The surface covered by the binder combined an alanine-rich helical face, strands bearing aromatic, methionine and lysine side chains, and loops rich in glycine and cysteine. It belonged to the uncharacterized protein in the nifU 5' region of Rhodobacter capsulatus, and the binder was an antibody Fv. All structures were computer models, and effects on binding were predicted from those models, not measured.

Target sequence: MIEITQPAQEAIKAAIEGAGQPVAGLRLMVQAGGCAGLKYGMALELEAQPDDASLTFGEVTVLIDPLTREHIEGTKIDFVSNLEGAGFTFDNPNAKSACGCGKSFC

Starting design: VH: QVQLVQSGAEVKKPGSSVKVSCKASGYISPFYYISWVRQAPGQGLEWMGRISLLFGGTNYAQKFQGRVTITADKSTSTAYMELSSLRSEDTAVYYCARSDIYWVGSEYFEYWGQGTTVTVSS VL: QSVLTQPPSASGTPGQRVTISCSGSSSLIEDNDINWYQQLPGTAPKLLIYDDNERPRGVPDRFSGSKSGTSASLAISGLQSEDEADYYCAAFDTSLKVHVFGGGIKLTVL

Predicted structure:
């Protein structure tokens, strides 16, 4: 389905623990926006929806709605920390194009 | 509702430092940056730097590198900006502003604090 | 050095469409999202447009954004007296990891 690297799993776990209350998991989503028309989103969810795909990666639960699932199949999610800061990256084989900045796809 | 509440106004002497706080409340996601933006009287907005509250990484505007230190306390959802070696030109309103981390490179300030007036005078 | 440039002022009359401009290098404008902020006198800035052309909740559709080449534009249709404010374009330069604000433009409604 999707791949989440060990560094990304640890970052998501830290985010869930940092919420300060129980959450159902991390929602991955595709949003309208960016130069290519679609971009990735992430949010902590208090409740799963009945039609979510619920995936477990180590100690973290990731929630994906049916529409988003079609767009992110086979995506590798990593967490990178370097001199310019820290953040998640998305390597999506379904991307037909990306804008020059690499932050959106179609 | 997300709220950003800043500490009160400060009057400082040249050569001293100031530390302004910005407490975030309302939204539970820790996936955001807090930026500091200042505005001198009659002037435009000037970005000073940012911190990821969860991850601790910082970026500073070149103009303030070496004088500004931005820190955060995750347990209280509070960011701090400390500006040292104050001069009269540092007299300004200092805002904190929040941007959510949706994807690398998509950053805009949806939420702003009320502003903190810092006056530097001898 | 990343720079966004705005004219210092613009004016219009109620009911008109006005366009407020913002210029920069092609790499800054084309490679990064442009955001717009409105600042009423004595208040904090307010997000008006994000990611070139998106409106946050509560911003009327008479505000619109666009960009091309070395230029970004904010259009205000049906101009109202309460639109009199300072307007800033902004970008997050993804290569330098810094935010850049334009110098701001004072819009006067005559």
């Amino acid at each position: 389905m999707i791949e989440i690297t060990q560094p990304a799993q640890e970052a998501i776990k830290a985010a869930i623990e940092g919420a300060g209350q129980p959450v159902a998991g991390l929602r991955l989503m595709v949003q309208a926006g960016g130069c290519a028309g679609l971009k990735y989103g992430m949010a902590l969810e208090l409740e799963a929806q009945p039609d979510d795909a619920s995936l477990t990666f180590g100690e973290v639960t990731v929630l994906i709605d049916p529409l988003t699932r079609e767009h992110i199949e086979g995506t590798k999610i990593d967490f990178v920390s370097n001199l310019e800061g820290a953040g998640f990256t998305f390597d999506n084989p379904n991307a037909k194009s990306a804008c020059g900045c690499g932050k959106s796809f179609c | 509702q997300v709220q950003l509440v800043q500490s009160g106004a400060e009057v400082k002497k040249p050569g001293s430092s100031v530390k302004v706080s910005c407490k975030a409340s309302g939204y539970i996601s820790p996936f955001y940056y807090i930026s500091w933006v200042r505005q001198a009287p009659g002037q435009g907005l000037e970005w000073m730097g940012r911190i990821s509250l969860l991850f601790g990484g910082t970026n500073y505007a070149q103009k303030f590198q070496g004088r500004v230190t931005i820190t955060a306390d995750k347990s209280t959802s509070t960011a701090y900006m400390e500006l040292s070696s104050l001069r009269s030109e540092d007299t300004a309103v200092y805002y904190c502003a929040r941007s959510d981390i949706y994807w690398v490179g998509s950053e805009y300030f949806e939420y702003w604090g009320q502003g903190t007036t810092v006056t530097v005078s001898s | 050095q990343s720079v966004l440039t705005q004219p210092p002022s613009a004016s219009g009359t109620p009911g008109q469409r006005v366009t407020i401009s913002c210029s920069g290098s092609s790499s800054l404008i084309e490679d990064n999202d442009i955001n717009w902020y409105q600042q009423l006198p004595g208040t904090a800035p307010k997000l008006l447009i994000y990611d070139d052309n998106e409106r946050p909740r509560g911003v009327p559709d008479r505000f619109s954004g666009s960009k091309s080449g070395t230029s970004a534009s904010l259009a205000i249709s049906g101009l109202q007296s309460e639109d009199e404010a300072d307007y800033y374009c902004a970008a997050f330069d993804t290569s330098l990891k810094v935010h850049v604000f334009g110098g701001g433009i004072k819009l006067t409604v005559l």

Residues were numbered sequentially along each chain, not by an antibody scheme. Each mutant was made from, and compared with, the working design, meaning the best design up to that point. Initially this was the starting Fv, which could not be placed reliably on the target.

## Mutant 1: CDR-H1, H3 and L1

Heavy-chain P30->V, W103->Y and S106->D, with light-chain D33->E, left predicted binding as poor as before. A smaller aromatic ring and an added negative charge in CDR-H3 came without a reliable pose, so contacts could not be compared.

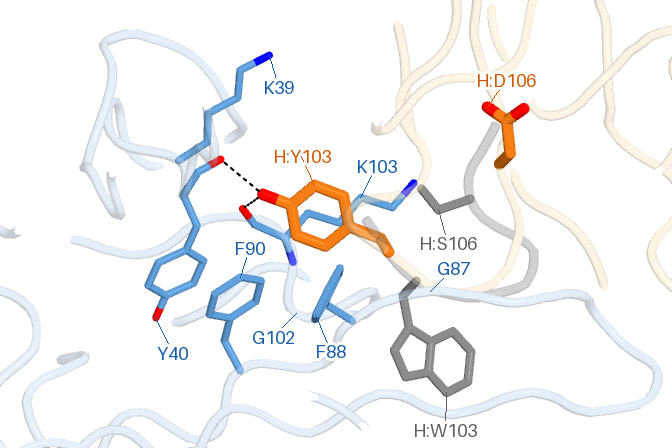
Heavy-chain W103->Y and S106->D, with the earlier binder overlaid on the new pose, showing old side chains in gray, new ones in orange and target residues, including K39, Y40 and K103, in blue. Each close-up shows one of several predicted models, with close polar atoms joined by dashes; the text follows the consensus of the predictions, so the two can differ.

## Mutant 2: CDR-H1, H2 and H3

Predicted binding was equally poor after heavy-chain Y33->L, L54->M, N59->R and V104->I. These mostly nonpolar replacements, accompanied by one arginine, left the placement of the Fv uncertain.

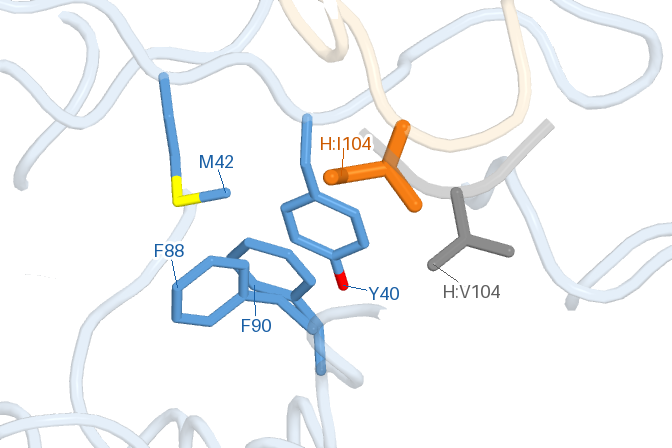
Heavy-chain V104->I, overlaid in the new pose, with target Y40, M42, F88 and F90.

## Mutant 3: CDR-H3

Pairing heavy-chain Y102->K with V104->I made no difference to the poor predicted binding. The loop gained a positive charge and a slightly larger branched side chain, but no dependable interface emerged.

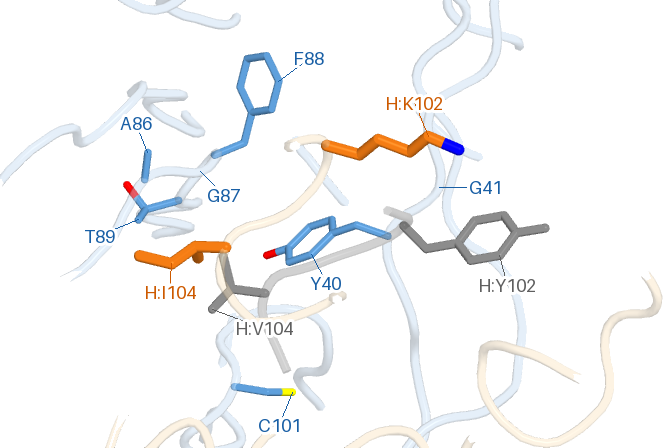
Heavy-chain Y102->K and V104->I with target Y40, G41 and F88.

## Mutant 4: heavy-chain loops and CDR-L1

With heavy-chain P30->V, L54->V and Y102->K and light-chain D33->E, predicted binding remained just as poor. The pose was too doubtful to assign partners to either valine or to the charged residues.

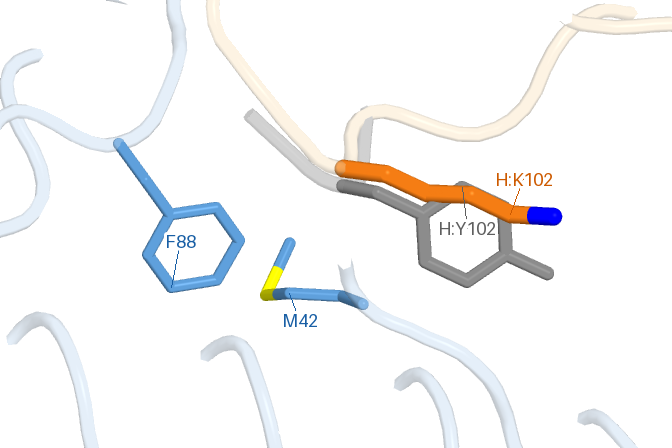
Heavy-chain Y102->K, overlaid in the new pose, with target M42 and F88.

## Mutant 5: CDR-H1, H2 and H3

Heavy-chain I28->T, F31->M, N59->H and W103->N left predicted binding at the same low level. Trading aromatic rings for a flexible thioether and a small amide did not settle the Fv on the target.

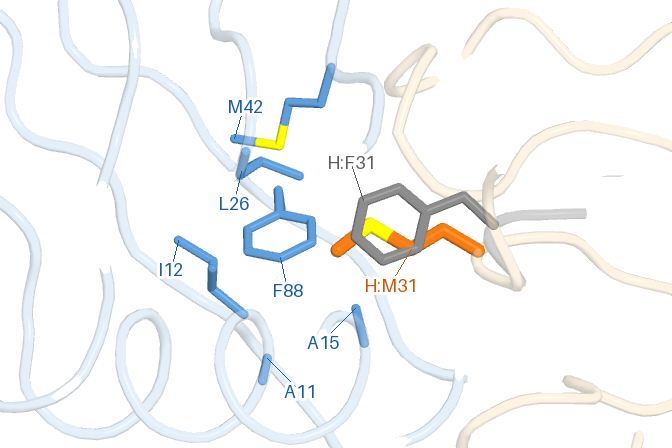
Heavy-chain F31->M with target A15, L26, M42 and F88.

## Mutant 6: CDR-H1, H3 and L3

The combination of heavy-chain I28->V and G105->P with light-chain T94->I and K97->A gave neither stronger nor weaker predicted binding. Proline restricts a loop's backbone, but no trustworthy pose resulted, and the starting Fv remained the working design.

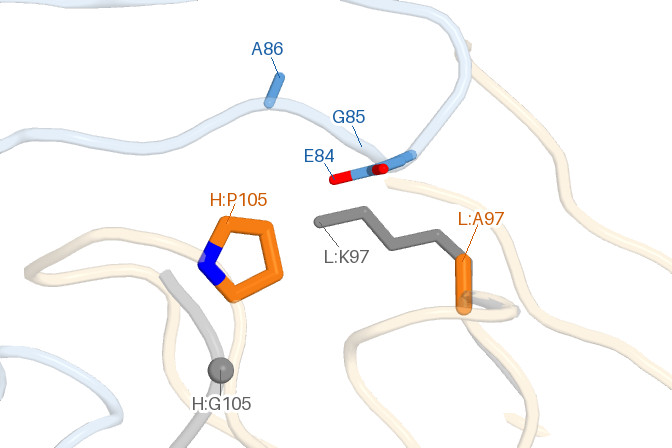
Heavy-chain G105->P and light-chain K97->A, overlaid in the new pose, with target E84, G85 and A86.

## Mutant 7: CDR-H1, H2 and H3

Heavy-chain Y27->L, S29->G, L54->V and Y102->K made predicted binding stronger, and this mutant became the working design. A credible pose appeared, with heavy-chain V54 against target A14. Heavy-chain K102 lay on target M29 and formed a backbone-to-backbone hydrogen bond with target M42, suggesting that CDR-H3 paired with a strand edge.

Heavy-chain L27 and G29 made no consistent target contact, and the other two substitutions had not sufficed in mutant 4. The CDR-H1 changes may have helped indirectly through loop shape, or the loss of heavy-chain P30 may have masked a benefit in that earlier mutant.

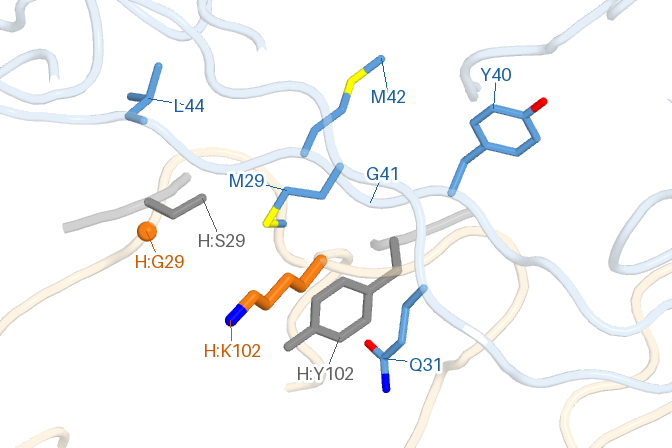
Heavy-chain Y102->K and S29->G with target M29, M42 and L44.

## Mutant 8: CDR-H2 and H3

After heavy-chain F55->K, N59->L, W103->N and V104->E, predicted binding was far weaker, and the pose became unreliable. Heavy-chain F55 had covered target A11 and F79, while heavy-chain N59 had hydrogen-bonded to the backbone of target E84. Heavy-chain W103 had spanned target M29, Q31 and K39 to G41, and heavy-chain V104 had rested on target Y40 and F90. Charged or polar replacements probably suited these largely nonpolar contacts badly, although no single substitution could be blamed.

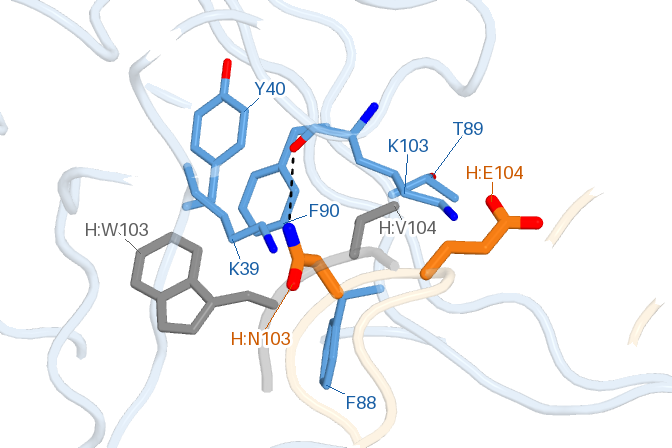
Heavy-chain W103->N and V104->E, overlaid in the new pose, with target K39, Y40 and F90.

## Mutant 9: CDR-H2, H3 and L3

Heavy-chain V54->L, V104->F and G105->F, with light-chain K97->A, gave much weaker predicted binding and no dependable pose. Heavy-chain G105 had only grazed target K103, as light-chain K97 had target E84, so those contacts explained little. Adjacent phenylalanines may have crowded CDR-H3, or the loop may have needed glycine's flexibility to keep the backbone hydrogen bond between heavy-chain residue 104 and target Y40.

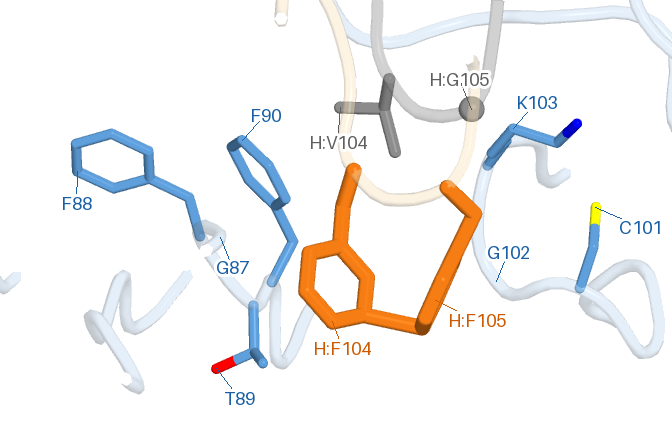
Heavy-chain V104->F and G105->F with target F88, F90 and K103.

## Mutant 10: CDR-H2 and H3

Heavy-chain V54->M, T58->I, N59->Y and G105->E left predicted binding about the same and were not retained. Heavy-chain M54 still met target A14, and heavy-chain Y59 kept the hydrogen bond to the target E84 backbone while leaning on E84 and G85. Heavy-chain I58 and E105 merely brushed the surface. As the pose shifted, gains such as a salt bridge between light-chain D33 and target K39 were apparently offset by lost packing against target M29, Y40 and L44.

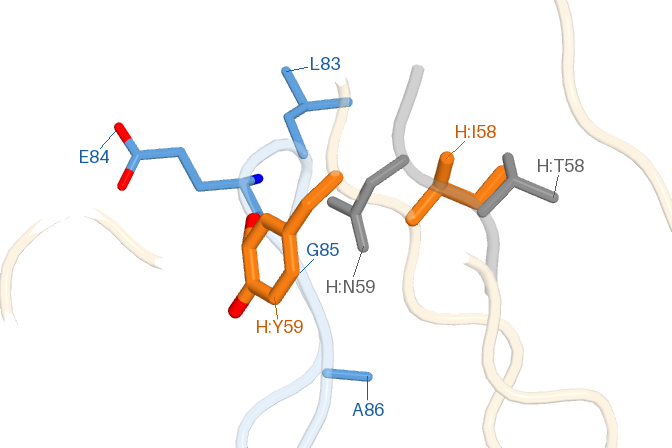
Heavy-chain N59->Y and T58->I with target L83, E84 and G85.

## Mutant 11: CDR-H3 and L1

With heavy-chain V104->F and light-chain D31->I, predicted binding was stronger, and both were carried forward. The phenylalanine preserved valine's backbone hydrogen bond to target Y40 and extended its packing from target Y40 and F90 to G41, M42 and F88. Light-chain I31 lay against target C101, as the aspartate had, and light-chain D33 gained a salt bridge to target K39. Fuller coverage of a hydrophobic patch was a plausible cause, though neither substitution was tested alone. The same phenylalanine had been present in mutant 9, so its context evidently mattered.

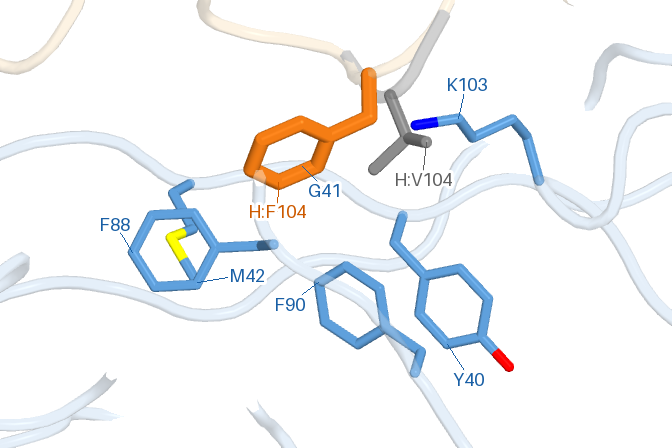
Heavy-chain V104->F with target Y40, M42, F88 and F90.

## Mutant 12: CDR-H1, H3 and L3

Introducing heavy-chain I28->N, F31->V and S106->D with light-chain K97->W weakened predicted binding. Heavy-chain F31 had reached target A15, M42 and F88, whereas valine met only target L44, and heavy-chain N28 scarcely touched the surface. Heavy-chain D106 gained a salt bridge to target K39, and light-chain W97 settled on target G85 to G87. These additions seemingly could not repay the loss of the ring and of other contacts, including the hydrogen bond from heavy-chain N59 to target E84.

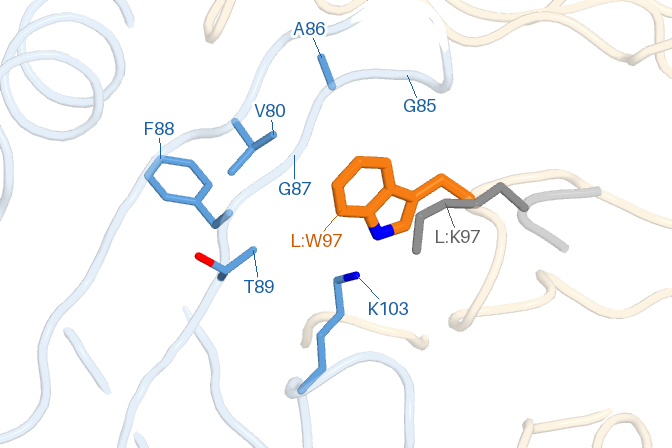
Light-chain K97->W with target G85, A86 and G87.

## Mutant 13: CDR-H1, H3 and L3

Heavy-chain P30->V, W103->Y and F104->I, with light-chain T94->S, made predicted binding far weaker and the pose uncertain. Heavy-chain P30 had sat against target A15 and L44, and heavy-chain W103 had stretched across target M29 to Q31 and K39 to G41. Valine lacks proline's rigidity and tyrosine offers less surface than tryptophan, so either change could have mattered, as could the smaller side chain at heavy-chain position 104.

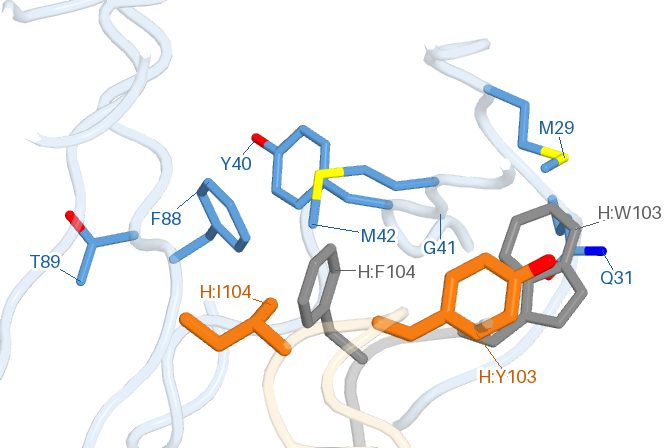
Heavy-chain W103->Y and F104->I with target M29, Q31, Y40 and M42.

## Mutant 14: CDR-H1 and H3

The heavy-chain pair P30->M and W103->Q also gave far weaker predicted binding. Flexible chains replaced rings that had rested on the target's helix and strands, and no reliable pose remained. Because heavy-chain F104 was untouched, the result pointed to a need for the proline, the tryptophan or both.

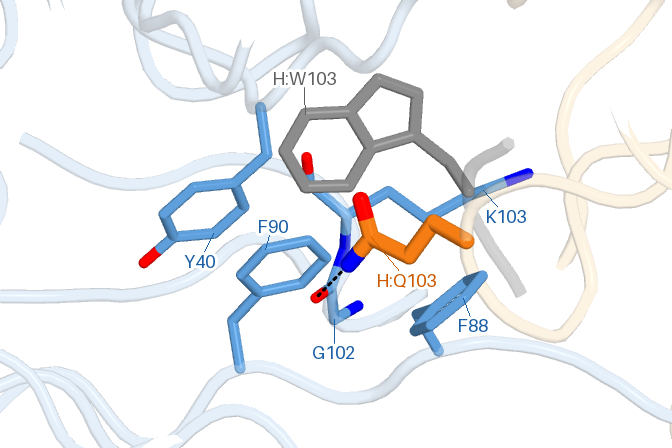
Heavy-chain W103->Q, overlaid in the new pose, with target Y40, F88 and F90.

## Mutant 15: CDR-H2, H3 and L3

Heavy-chain S52->W, F104->I and S106->Y, with light-chain T94->N, strengthened predicted binding and entered the working design. Both serines and the threonine had made little or no contact. Heavy-chain W52 now bridged target A11, A15, F79 and F88, a nonpolar surface suited to a broad ring, and heavy-chain Y106 lay against target G34, K39 and K103. Light-chain N94 hydrogen-bonded to the backbone of target G100 and rested on target K103.

Heavy-chain I104 kept the backbone hydrogen bond to target Y40 but packed only against target M42 and F90. The new contacts probably outweighed this reduction, though the credit could not be divided among them.

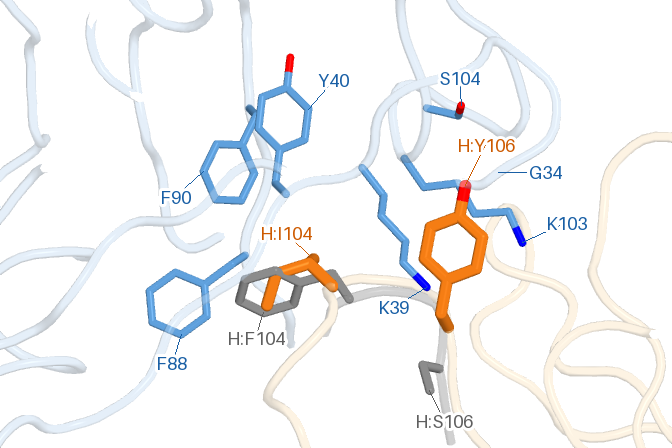
Heavy-chain F104->I and S106->Y with target G34, K39, Y40, F90 and K103.

## Mutant 16: heavy-chain loops and CDR-L3

When heavy-chain I28->T, G57->T and Y106->S were combined with light-chain N94->T, predicted binding was much weaker. The serine kept none of the tyrosine's contacts, and light-chain T94 met target C101 in place of G100 and K103, losing the hydrogen bond. Heavy-chain T57 pressed on target A86 and heavy-chain T28 grazed target A19, but heavy-chain W52 and F55 lost target A11 and F79, respectively. Looser contact around target K103 and beneath CDR-H2 may both have contributed.

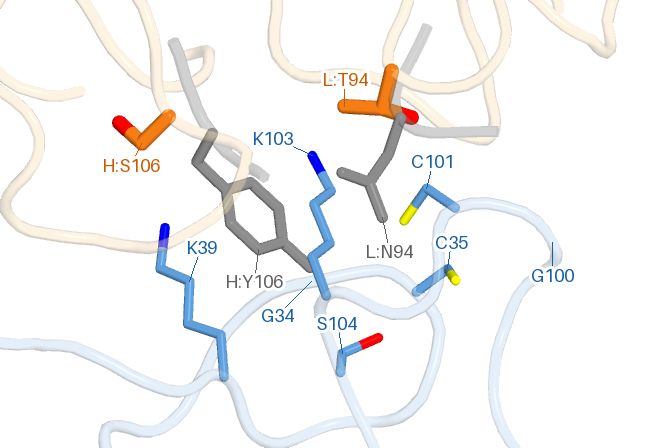
Heavy-chain Y106->S and light-chain N94->T with target K39, G100, C101 and K103.

## Mutant 17: CDR-L1

Light-chain N32->E and D33->E left predicted binding essentially unchanged and were not kept. Both glutamates formed salt bridges with target K103, replacing a hydrogen bond and a glancing contact. However, light-chain N94 lost its hydrogen bond to target G100, and light-chain S95 left target C101. These losses, with the cost of stripping water from charged groups, may have cancelled the gain.

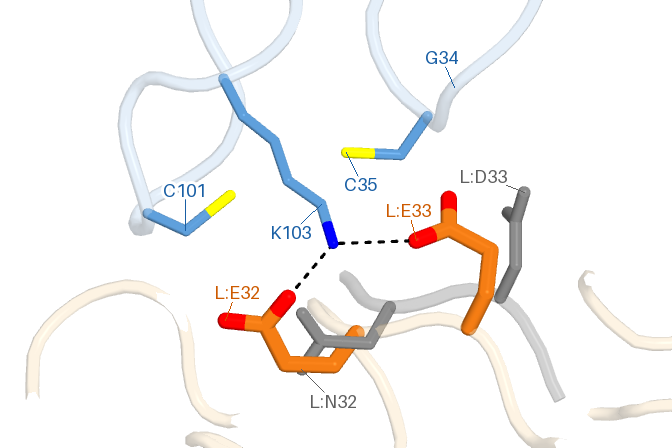
Light-chain N32->E and D33->E with target C35, C101 and K103.

## Mutant 18: CDR-H2, H3, L1 and L3

Heavy-chain W52->N and Y106->S, with light-chain I31->D and N94->S, resulted in far weaker predicted binding. Neither small polar heavy-chain residue held a steady contact, and the pose shifted, drawing heavy-chain P30 and F31 off target L44. Light-chain residue 31 moved from target C35 to G100 and C101, while light-chain S94 hydrogen-bonded to target K103 instead of G100. Removal of the aromatic side chains was the likeliest explanation, although it was not isolated.

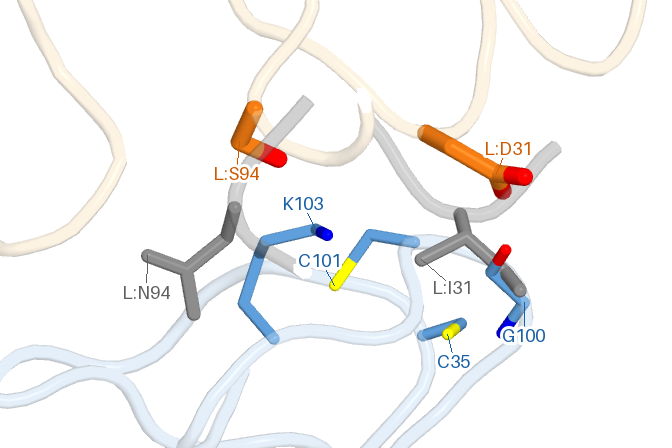
Light-chain I31->D and N94->S with target C35, G100, C101 and K103.

## The final design and the target's preferences

Mutant 15 was the best design overall, with far stronger predicted binding than the starting Fv, although its modelled interface was only moderately confident. It carried heavy-chain Y27->L, S29->G, S52->W, L54->V, Y102->K, V104->I and S106->Y, and light-chain D31->I and T94->N.

Final design: VH: QVQLVQSGAEVKKPGSSVKVSCKASGLIGPFYYISWVRQAPGQGLEWMGRIWLVFGGTNYAQKFQGRVTITADKSTSTAYMELSSLRSEDTAVYYCARSDIKWIGYEYFEYWGQGTTVTVSS VL: QSVLTQPPSASGTPGQRVTISCSGSSSLIEINDINWYQQLPGTAPKLLIYDDNERPRGVPDRFSGSKSGTSASLAISGLQSEDEADYYCAAFDNSLKVHVFGGGIKLTVL

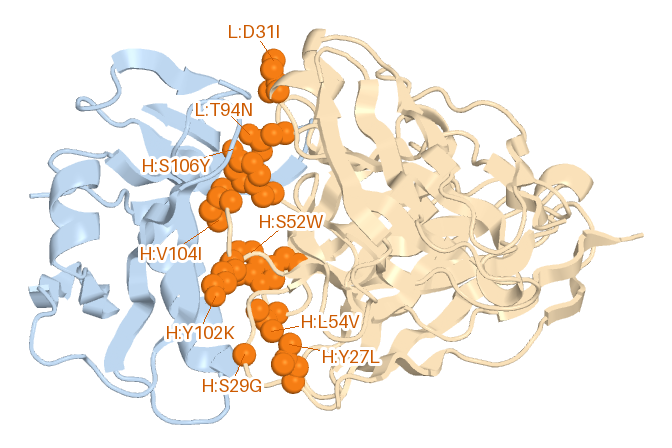
The whole final complex, with the target in pale blue, the binder in pale orange and side chains that differ from the start as orange spheres.

The predictions favored a CDR-H3 that paired its backbone with target M42 and Y40 through heavy-chain positions 102 and 104. Around this pairing they favored heavy-chain tryptophan at 103, a hydrophobic residue such as isoleucine or phenylalanine at 104, and tyrosine at 106 against the target's lysines. The target's helical alanines and neighboring nonpolar residues were best covered by rings, supplied by heavy-chain P30, F31, W52 and F55. The light chain contributed nonpolar I31 against target C35, and asparagines at 32 and 94 for hydrogen bonds to target K103 and G100.

The predictions disfavored combinations that replaced these rings with smaller, flexible or polar side chains, put charge at heavy-chain 55 and 104, or placed phenylalanines at both 104 and 105. Salt bridges from newly introduced acidic residues came with no net gain. Since substitutions were always made in groups, each preference remained an inference, but together they pointed to broad nonpolar and aromatic packing around a backbone-paired loop.